Student: The target is a Prunus protein, transient receptor potential cation channel subfamily A member 1-like, or possibly one domain of it: MEPSLHEAARSGDVGFLRRMKDGDVSIDLLLQKTPKGNNTLHVAAEFKQIEFFKELDDQSSLFWATNEKGGTPLHVAARGGCDQVVKFLIEHTKKMLHVQEADEESRSTDSEAHKQLLQMTNLQ

The starting design is an 82-residue minibinder: MKTKKEQALEKFIEEQKNAHKHVMKFVEEEVEKAKKNPGNKKAVKESKKKIKLILPILLDIQKFIKKNFLDDYKEIEEEEKQ

Computed backbone of the complex, before any changes:
Amino acid sequence: MEPSLHEAARSGDVGFLRRMKDGDVSIDLLLQKTPKGNNTLHVAAEFKQIEFFKELDDQSSLFWATNEKGGTPLHVAARGGCDQVVKFLIEHTKKMLHVQEADEESRSTDSEAHKQLLQMTNLQ
Amino acid sequence: MKTKKEQALEKFIEEQKNAHKHVMKFVEEEVEKAKKNPGNKKAVKESKKKIKLILPILLDIQKFIKKNFLDDYKEIEEEEKQ
């Protein structure tokens, strides 16, 4: 992962993210992972940076990615005890359920996210 | 001095406690919403649906924490054999 992105996630520097959206910094940096397979949201979860999640709310693939240990950003946040990040990620999960139900005829481009949502809805 | 095994167990216990406390907080919030509107059957049904979605999330997180602990413990045992 590019050191500037890692530091932005660790410190909660949303200004860095906004420069990406403005085109000043490449948005493709969000595809980068650490050696342990952590994306920028895994790092933000570890360091309890709620504003990073709010800024990247439109990047659904980052929210469902698993690291080398098989953990999503939600797993990392929950084990570390960050109430605000856990709450946001649970609410984000509920939002994705409503979107998937509305887009049922659409292409399955996010198969891992869709699979997680189906698993969560199969429990009665 | 704590051993590597003792450190792994303490981490596991702390992580499970954190997951339970913070996710169950949302279950408690939904229970309180239902208690405030007991005659509103639609609101009570909606709260029950949200609880049904939240509880599997907690179980999945606890499974993840348990697997990581077991993997860590196995690595420590392999190191001690060498």

Where does it sit?

Tutor: Its two helices lie across target helices and loops, where nonpolar side chains and glycines mix with charged residues. All structures and binding outcomes here are computed, not measured.

Student: The first mutation to the binder is Leu70→Ile, at a helix 2 position with no lasting target contact. Does it leave the target bound more firmly?

Tutor: No, just as firmly, by prediction. Isoleucine makes no lasting contact either, and the starting design remains the running best.

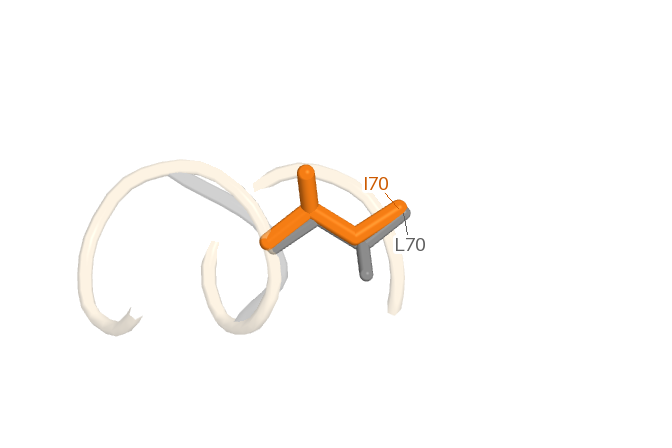
Leu70→Ile, with the old binder overlaid on the new pose: old side chain gray, new orange, and no target residue (otherwise blue) near enough to draw. Throughout, dashed lines are the polar contacts of just the one model drawn; the text goes by what most predictions agree on, which may be fewer bonds.

Student: Binder Phe26, in helix 1, rests against target Lys87 and Ile90. What's Phe26→Glu likely to do to binding?

Tutor: Likely diminish it greatly. No reliable bound arrangement emerges. A charged carboxylate probably suits neither Ile90 nor the hydrocarbon stem of Lys87.

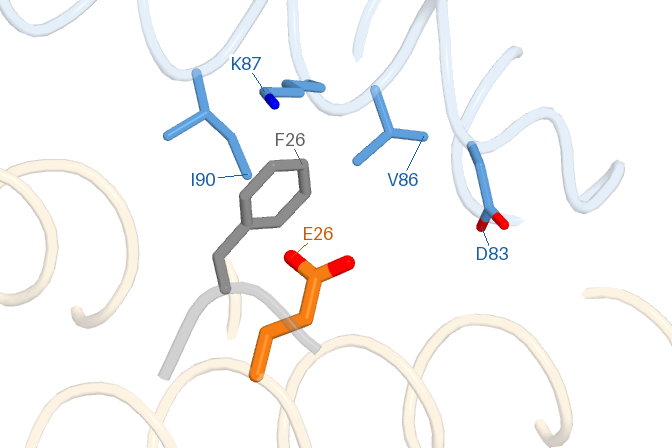
Phe26→Glu overlaid on the earlier pose, near target Lys87 and Ile90.

Student: Say whether Phe26→Val, replacing the same ring against target Lys87 and Ile90, raises binding.

Tutor: It does in the prediction, becoming the running best. Valine keeps both contacts, the binder shifts, and its Ala19 gains a backbone-to-backbone hydrogen bond with target Ala78. A smaller nonpolar group may let helix 1 settle closer.

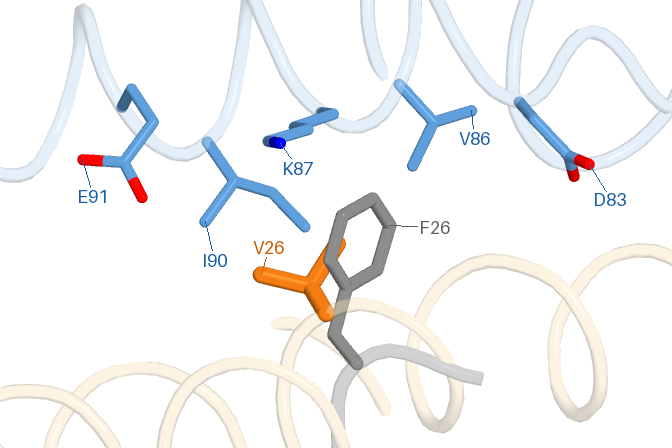
Phe26→Val beside target Val86, Lys87 and Ile90.

Student: Binder Ile57, in helix 2, now touches target Leu117. How would binding shift with Ile57→His?

Tutor: It would likely weaken sharply. The binder cannot be placed with confidence, perhaps because a polar ring fits this hydrophobic contact poorly.

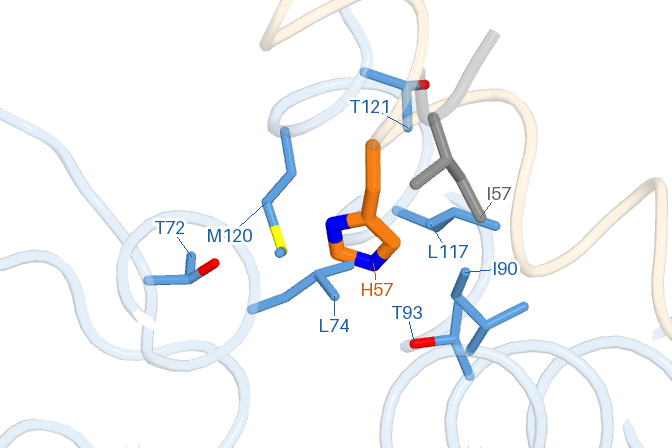
Ile57→His overlaid on the earlier pose, near target Leu74, Leu117 and Met120.

Student: Binder Glu30, in helix 1, lies near the similarly negative target Glu91. I'm curious whether Glu30→Asp leaves the target bound more firmly than the running best does.

Tutor: No, far less firmly, according to a prediction that yields no dependable placement. Aspartate keeps the charge on a shorter chain, and the contacts don't explain so large a loss.

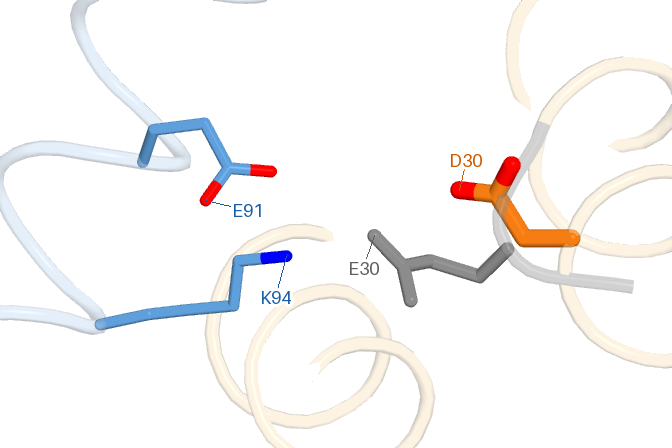
Glu30→Asp overlaid on the earlier pose, near target Glu91 and Lys94.

Student: Binder Ala43, in helix 2, has no consistent target partner. What's Ala43→Val likely to do to binding?

Tutor: Likely nothing. Valine finds no partner either, so the added bulk presumably stays outside the interface.

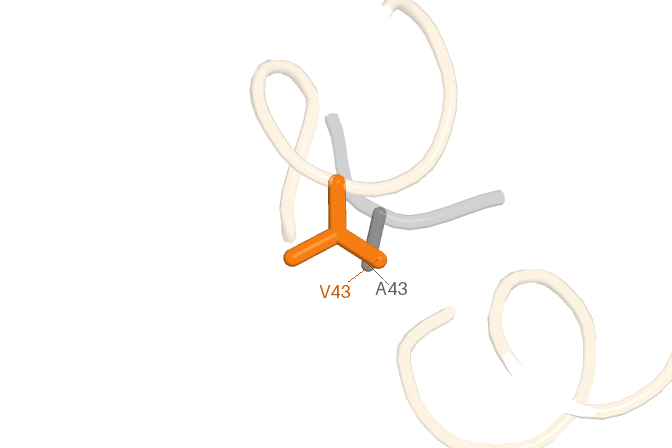
Ala43→Val, with no target residue near enough to draw.

Student: Binder Ala19, in helix 1, has that backbone hydrogen bond to target Ala78. Say whether Ala19→Val raises binding.

Tutor: It doesn't; it lowers predicted binding steeply. Valine touches Ala78, but the hydrogen bond disappears, as does one from binder Asn18 to the backbone of target Arg79. Binder Glu15 gains a salt bridge to that arginine, apparently too little compensation. The branched side chain may hold the helix off the target's backbone.

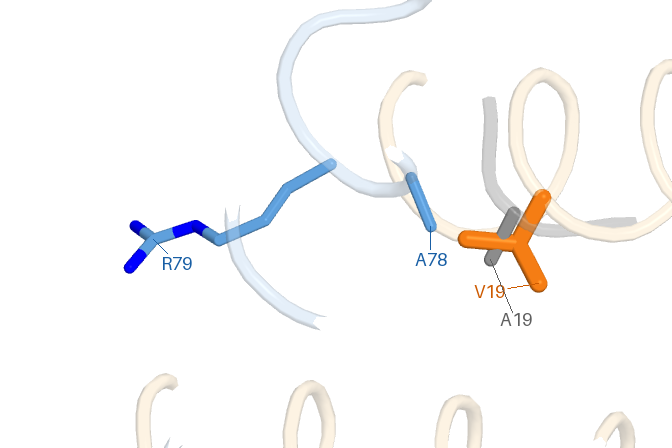
Ala19→Val beside target Ala78 and Arg79.

Student: Binder Lys63, in helix 2, makes no sustained target contact. How would binding shift with Lys63→Met?

Tutor: It would probably not shift. Methionine also stays unengaged, suggesting the charge matters little here.

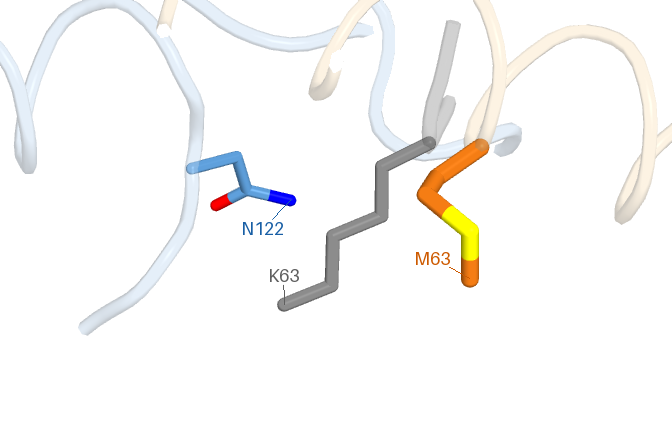
Lys63→Met near target Asn122.

Student: Binder Asn68, in helix 2, touches target Lys69. Does Asn68→Asp leave the target bound more firmly?

Tutor: No, the expected hold is about the same, so the mutation isn't kept. Aspartate forms salt bridges with target Lys69 and Arg79, and binder Phe64 also reaches that arginine. Such charge pairs may only just repay the cost of shedding water.

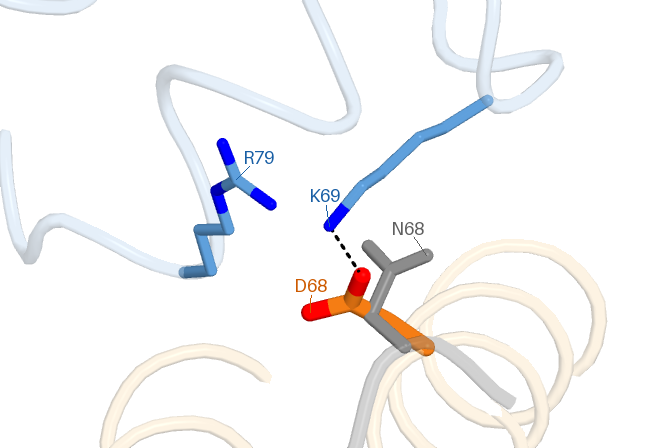
Asn68→Asp with target Lys69 and Arg79.

Student: Binder Asp60, in helix 2, hydrogen-bonds to target His75 and touches target Thr121. What's Asp60→Tyr likely to do to binding?

Tutor: Likely diminish it severely, with no convincing complex. A bulky aromatic probably cannot reproduce the short carboxylate's fit against His75.

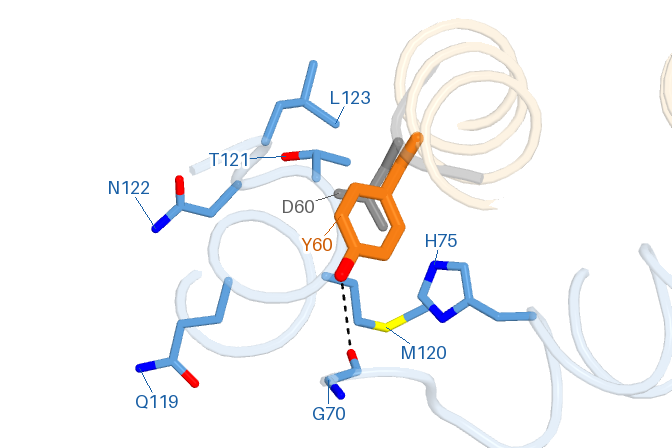
Asp60→Tyr near target His75, Met120 and Thr121.

Student: Say whether Asp60→His, at that same contact with target His75 and Thr121, raises binding.

Tutor: It doesn't; modelled binding falls a long way, and the placement is again uncertain. Histidine can form hydrogen bonds, so aspartate's size or negative charge may be what counts.

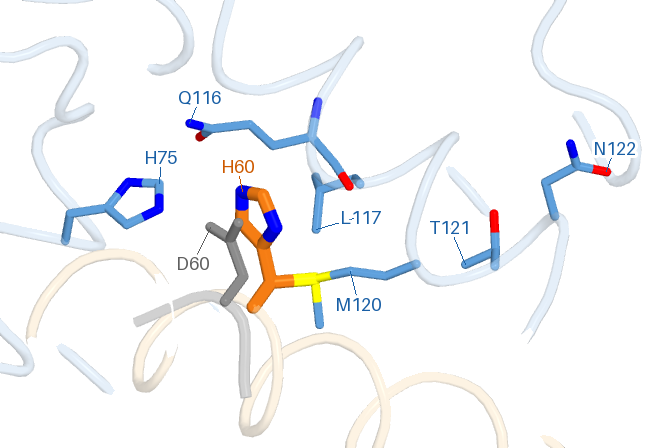
Asp60→His near target His75, Met120 and Thr121.

Student: Binder His22, in helix 1, touches target Gly81, Asp83 and Val86, hydrogen-bonding to Asp83 and the Gly81 backbone. How would binding shift with His22→Val?

Tutor: It would probably strengthen greatly, making this the running best. The binder repositions, and valine gives up both hydrogen bonds but keeps those neighbors and adds target Ala78. A compact nonpolar fit seems worth more here than polar bonds that water could also supply.

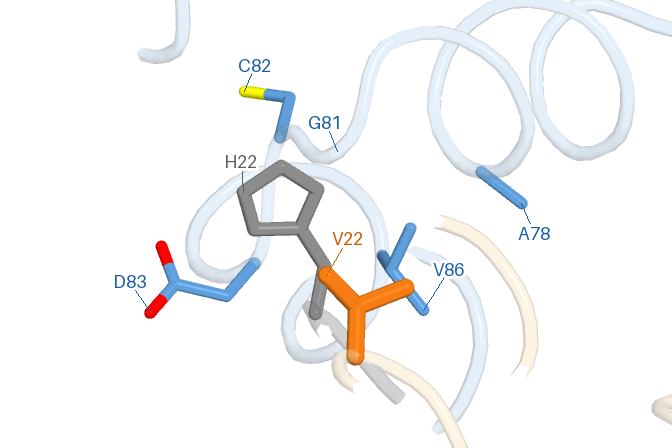
His22→Val among target Ala78, Gly81, Asp83 and Val86.

Student: Binder Phe64, in helix 2, lies across target Lys69, Gly70, Gly71 and His75. I'm curious whether Phe64→Gln leaves the target bound more firmly.

Tutor: No, less firmly, as computed. Glutamine still touches His75 and hydrogen-bonds to the Lys69 backbone, while binder Glu15 gains a salt bridge with target Arg79. The glycine contacts vanish, though. Glycines leave backbone exposed, which a flat ring probably covers better.

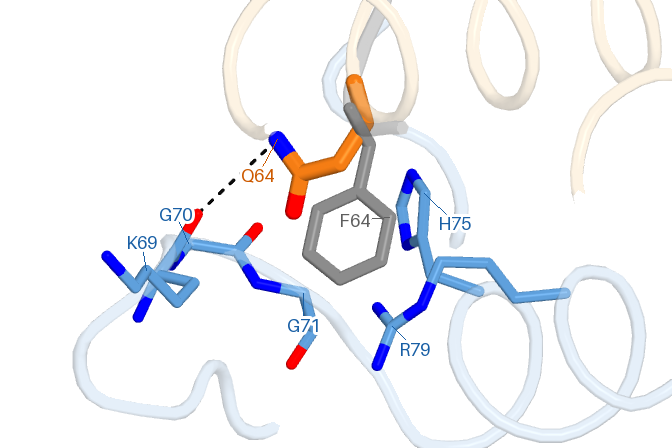
Phe64→Gln beside target Lys69, Gly70, Gly71 and His75.

Student: Binder Lys21, in helix 1, has no regular target contact. What's Lys21→Thr likely to do to binding?

Tutor: Likely nothing. Threonine is equally uninvolved, and a contact gained between binder Asn68 and target Lys69 apparently adds little.

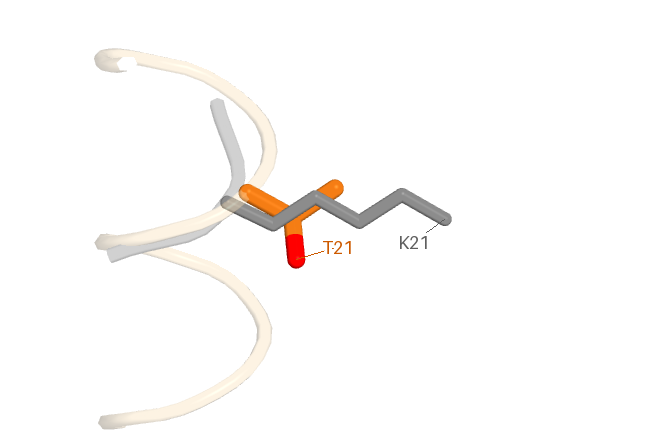
Lys21→Thr, with no target residue near enough to draw.

Student: This round applies Glu30→Asp to the current running best, where binder Glu30 still neighbors target Glu91. Say whether it raises binding.

Tutor: It doesn't; predicted binding is flat. Aspartate has no persistent target contact, so the like-charge pairing goes, but binder Lys50 also stops nestling against target Lys94. This mutation was very costly earlier; perhaps binder Val22 now anchors the interface enough to tolerate it.

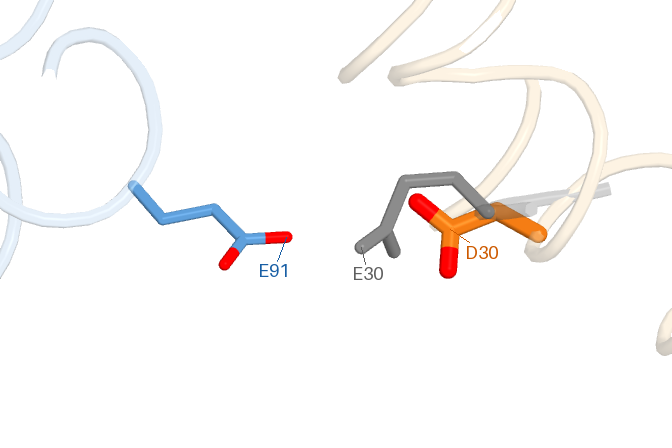
Glu30→Asp near target Glu91.

Student: In the running best, Lys50 of helix 2 touches target Lys94, positive beside positive. How would binding shift with Lys50→Asn?

Tutor: It would probably not shift. Asparagine keeps the contact without the charge, but the binder moves, bringing its Lys33 near target Lys94 and its Asn68 against target Lys69. One repulsion may simply replace another.

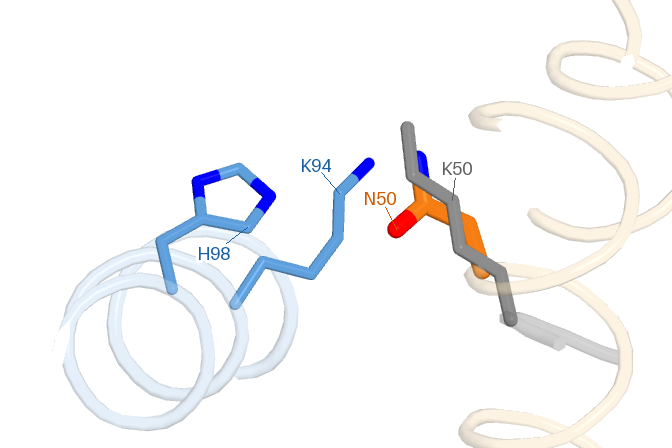
Lys50→Asn near target Lys94 and His98.

Student: Binder Asp60 still hydrogen-bonds to target His75. Does Asp60→His, on this running best, leave the target bound more firmly?

Tutor: No, less firmly by prediction, though the drop is milder than before. Histidine hydrogen-bonds to target His75 and the Met120 backbone, and touches target Met120, Thr121 and Leu123. Extra contacts seemingly cannot replace a small, negative side chain.

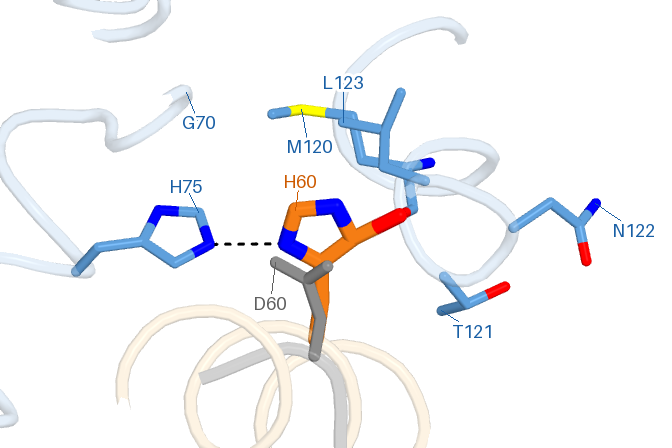
Asp60→His among target His75, Met120, Thr121 and Leu123.

Student: Which design comes out best overall?

Tutor: The one carrying His22→Val/Phe26→Val, with a confidently modelled interface and far better predicted binding than the start: MKTKKEQALEKFIEEQKNAHKVVMKVVEEEVEKAKKNPGNKKAVKESKKKIKLILPILLDIQKFIKKNFLDDYKEIEEEEKQ

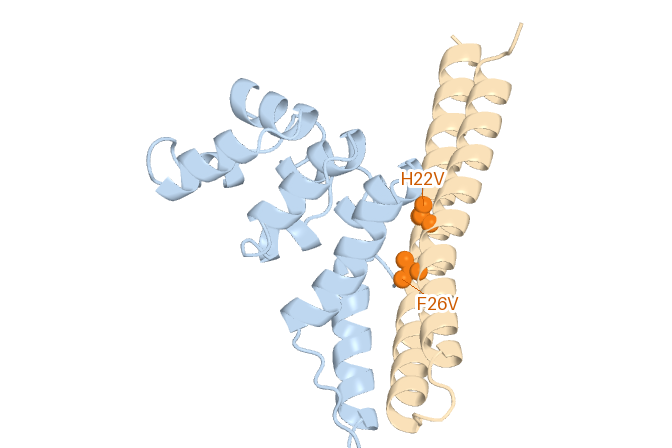
The final complex, target pale blue and binder pale orange, with His22→Val/Phe26→Val as orange spheres.

Student: What does this target want from a binder?

Tutor: The predictions favor compact nonpolar side chains on helix 1: binder Val22 against target Ala78, Gly81 and Val86, binder Val26 against target Lys87 and Ile90, and little Ala19 where the binder's backbone meets the target's. On helix 2, they favor hydrophobic Ile57, small acidic Asp60 facing target His75, and aromatic Phe64 over the target's glycine loop.

Binder Lys25 and Glu29 also form salt bridges with target Asp83 and Lys87 respectively, and binder Ile54, Ile61 and Ile65 add packing, though no round tests them.

In the binder, the predictions disfavor glutamate at 26, extra bulk at 19, polar replacements at 57 and 64, and rings at 60, while shortening Glu30 is harmless or costly depending on the background. Mutations outside the interface change little, and an added salt bridge or hydrogen bond need not improve predicted binding.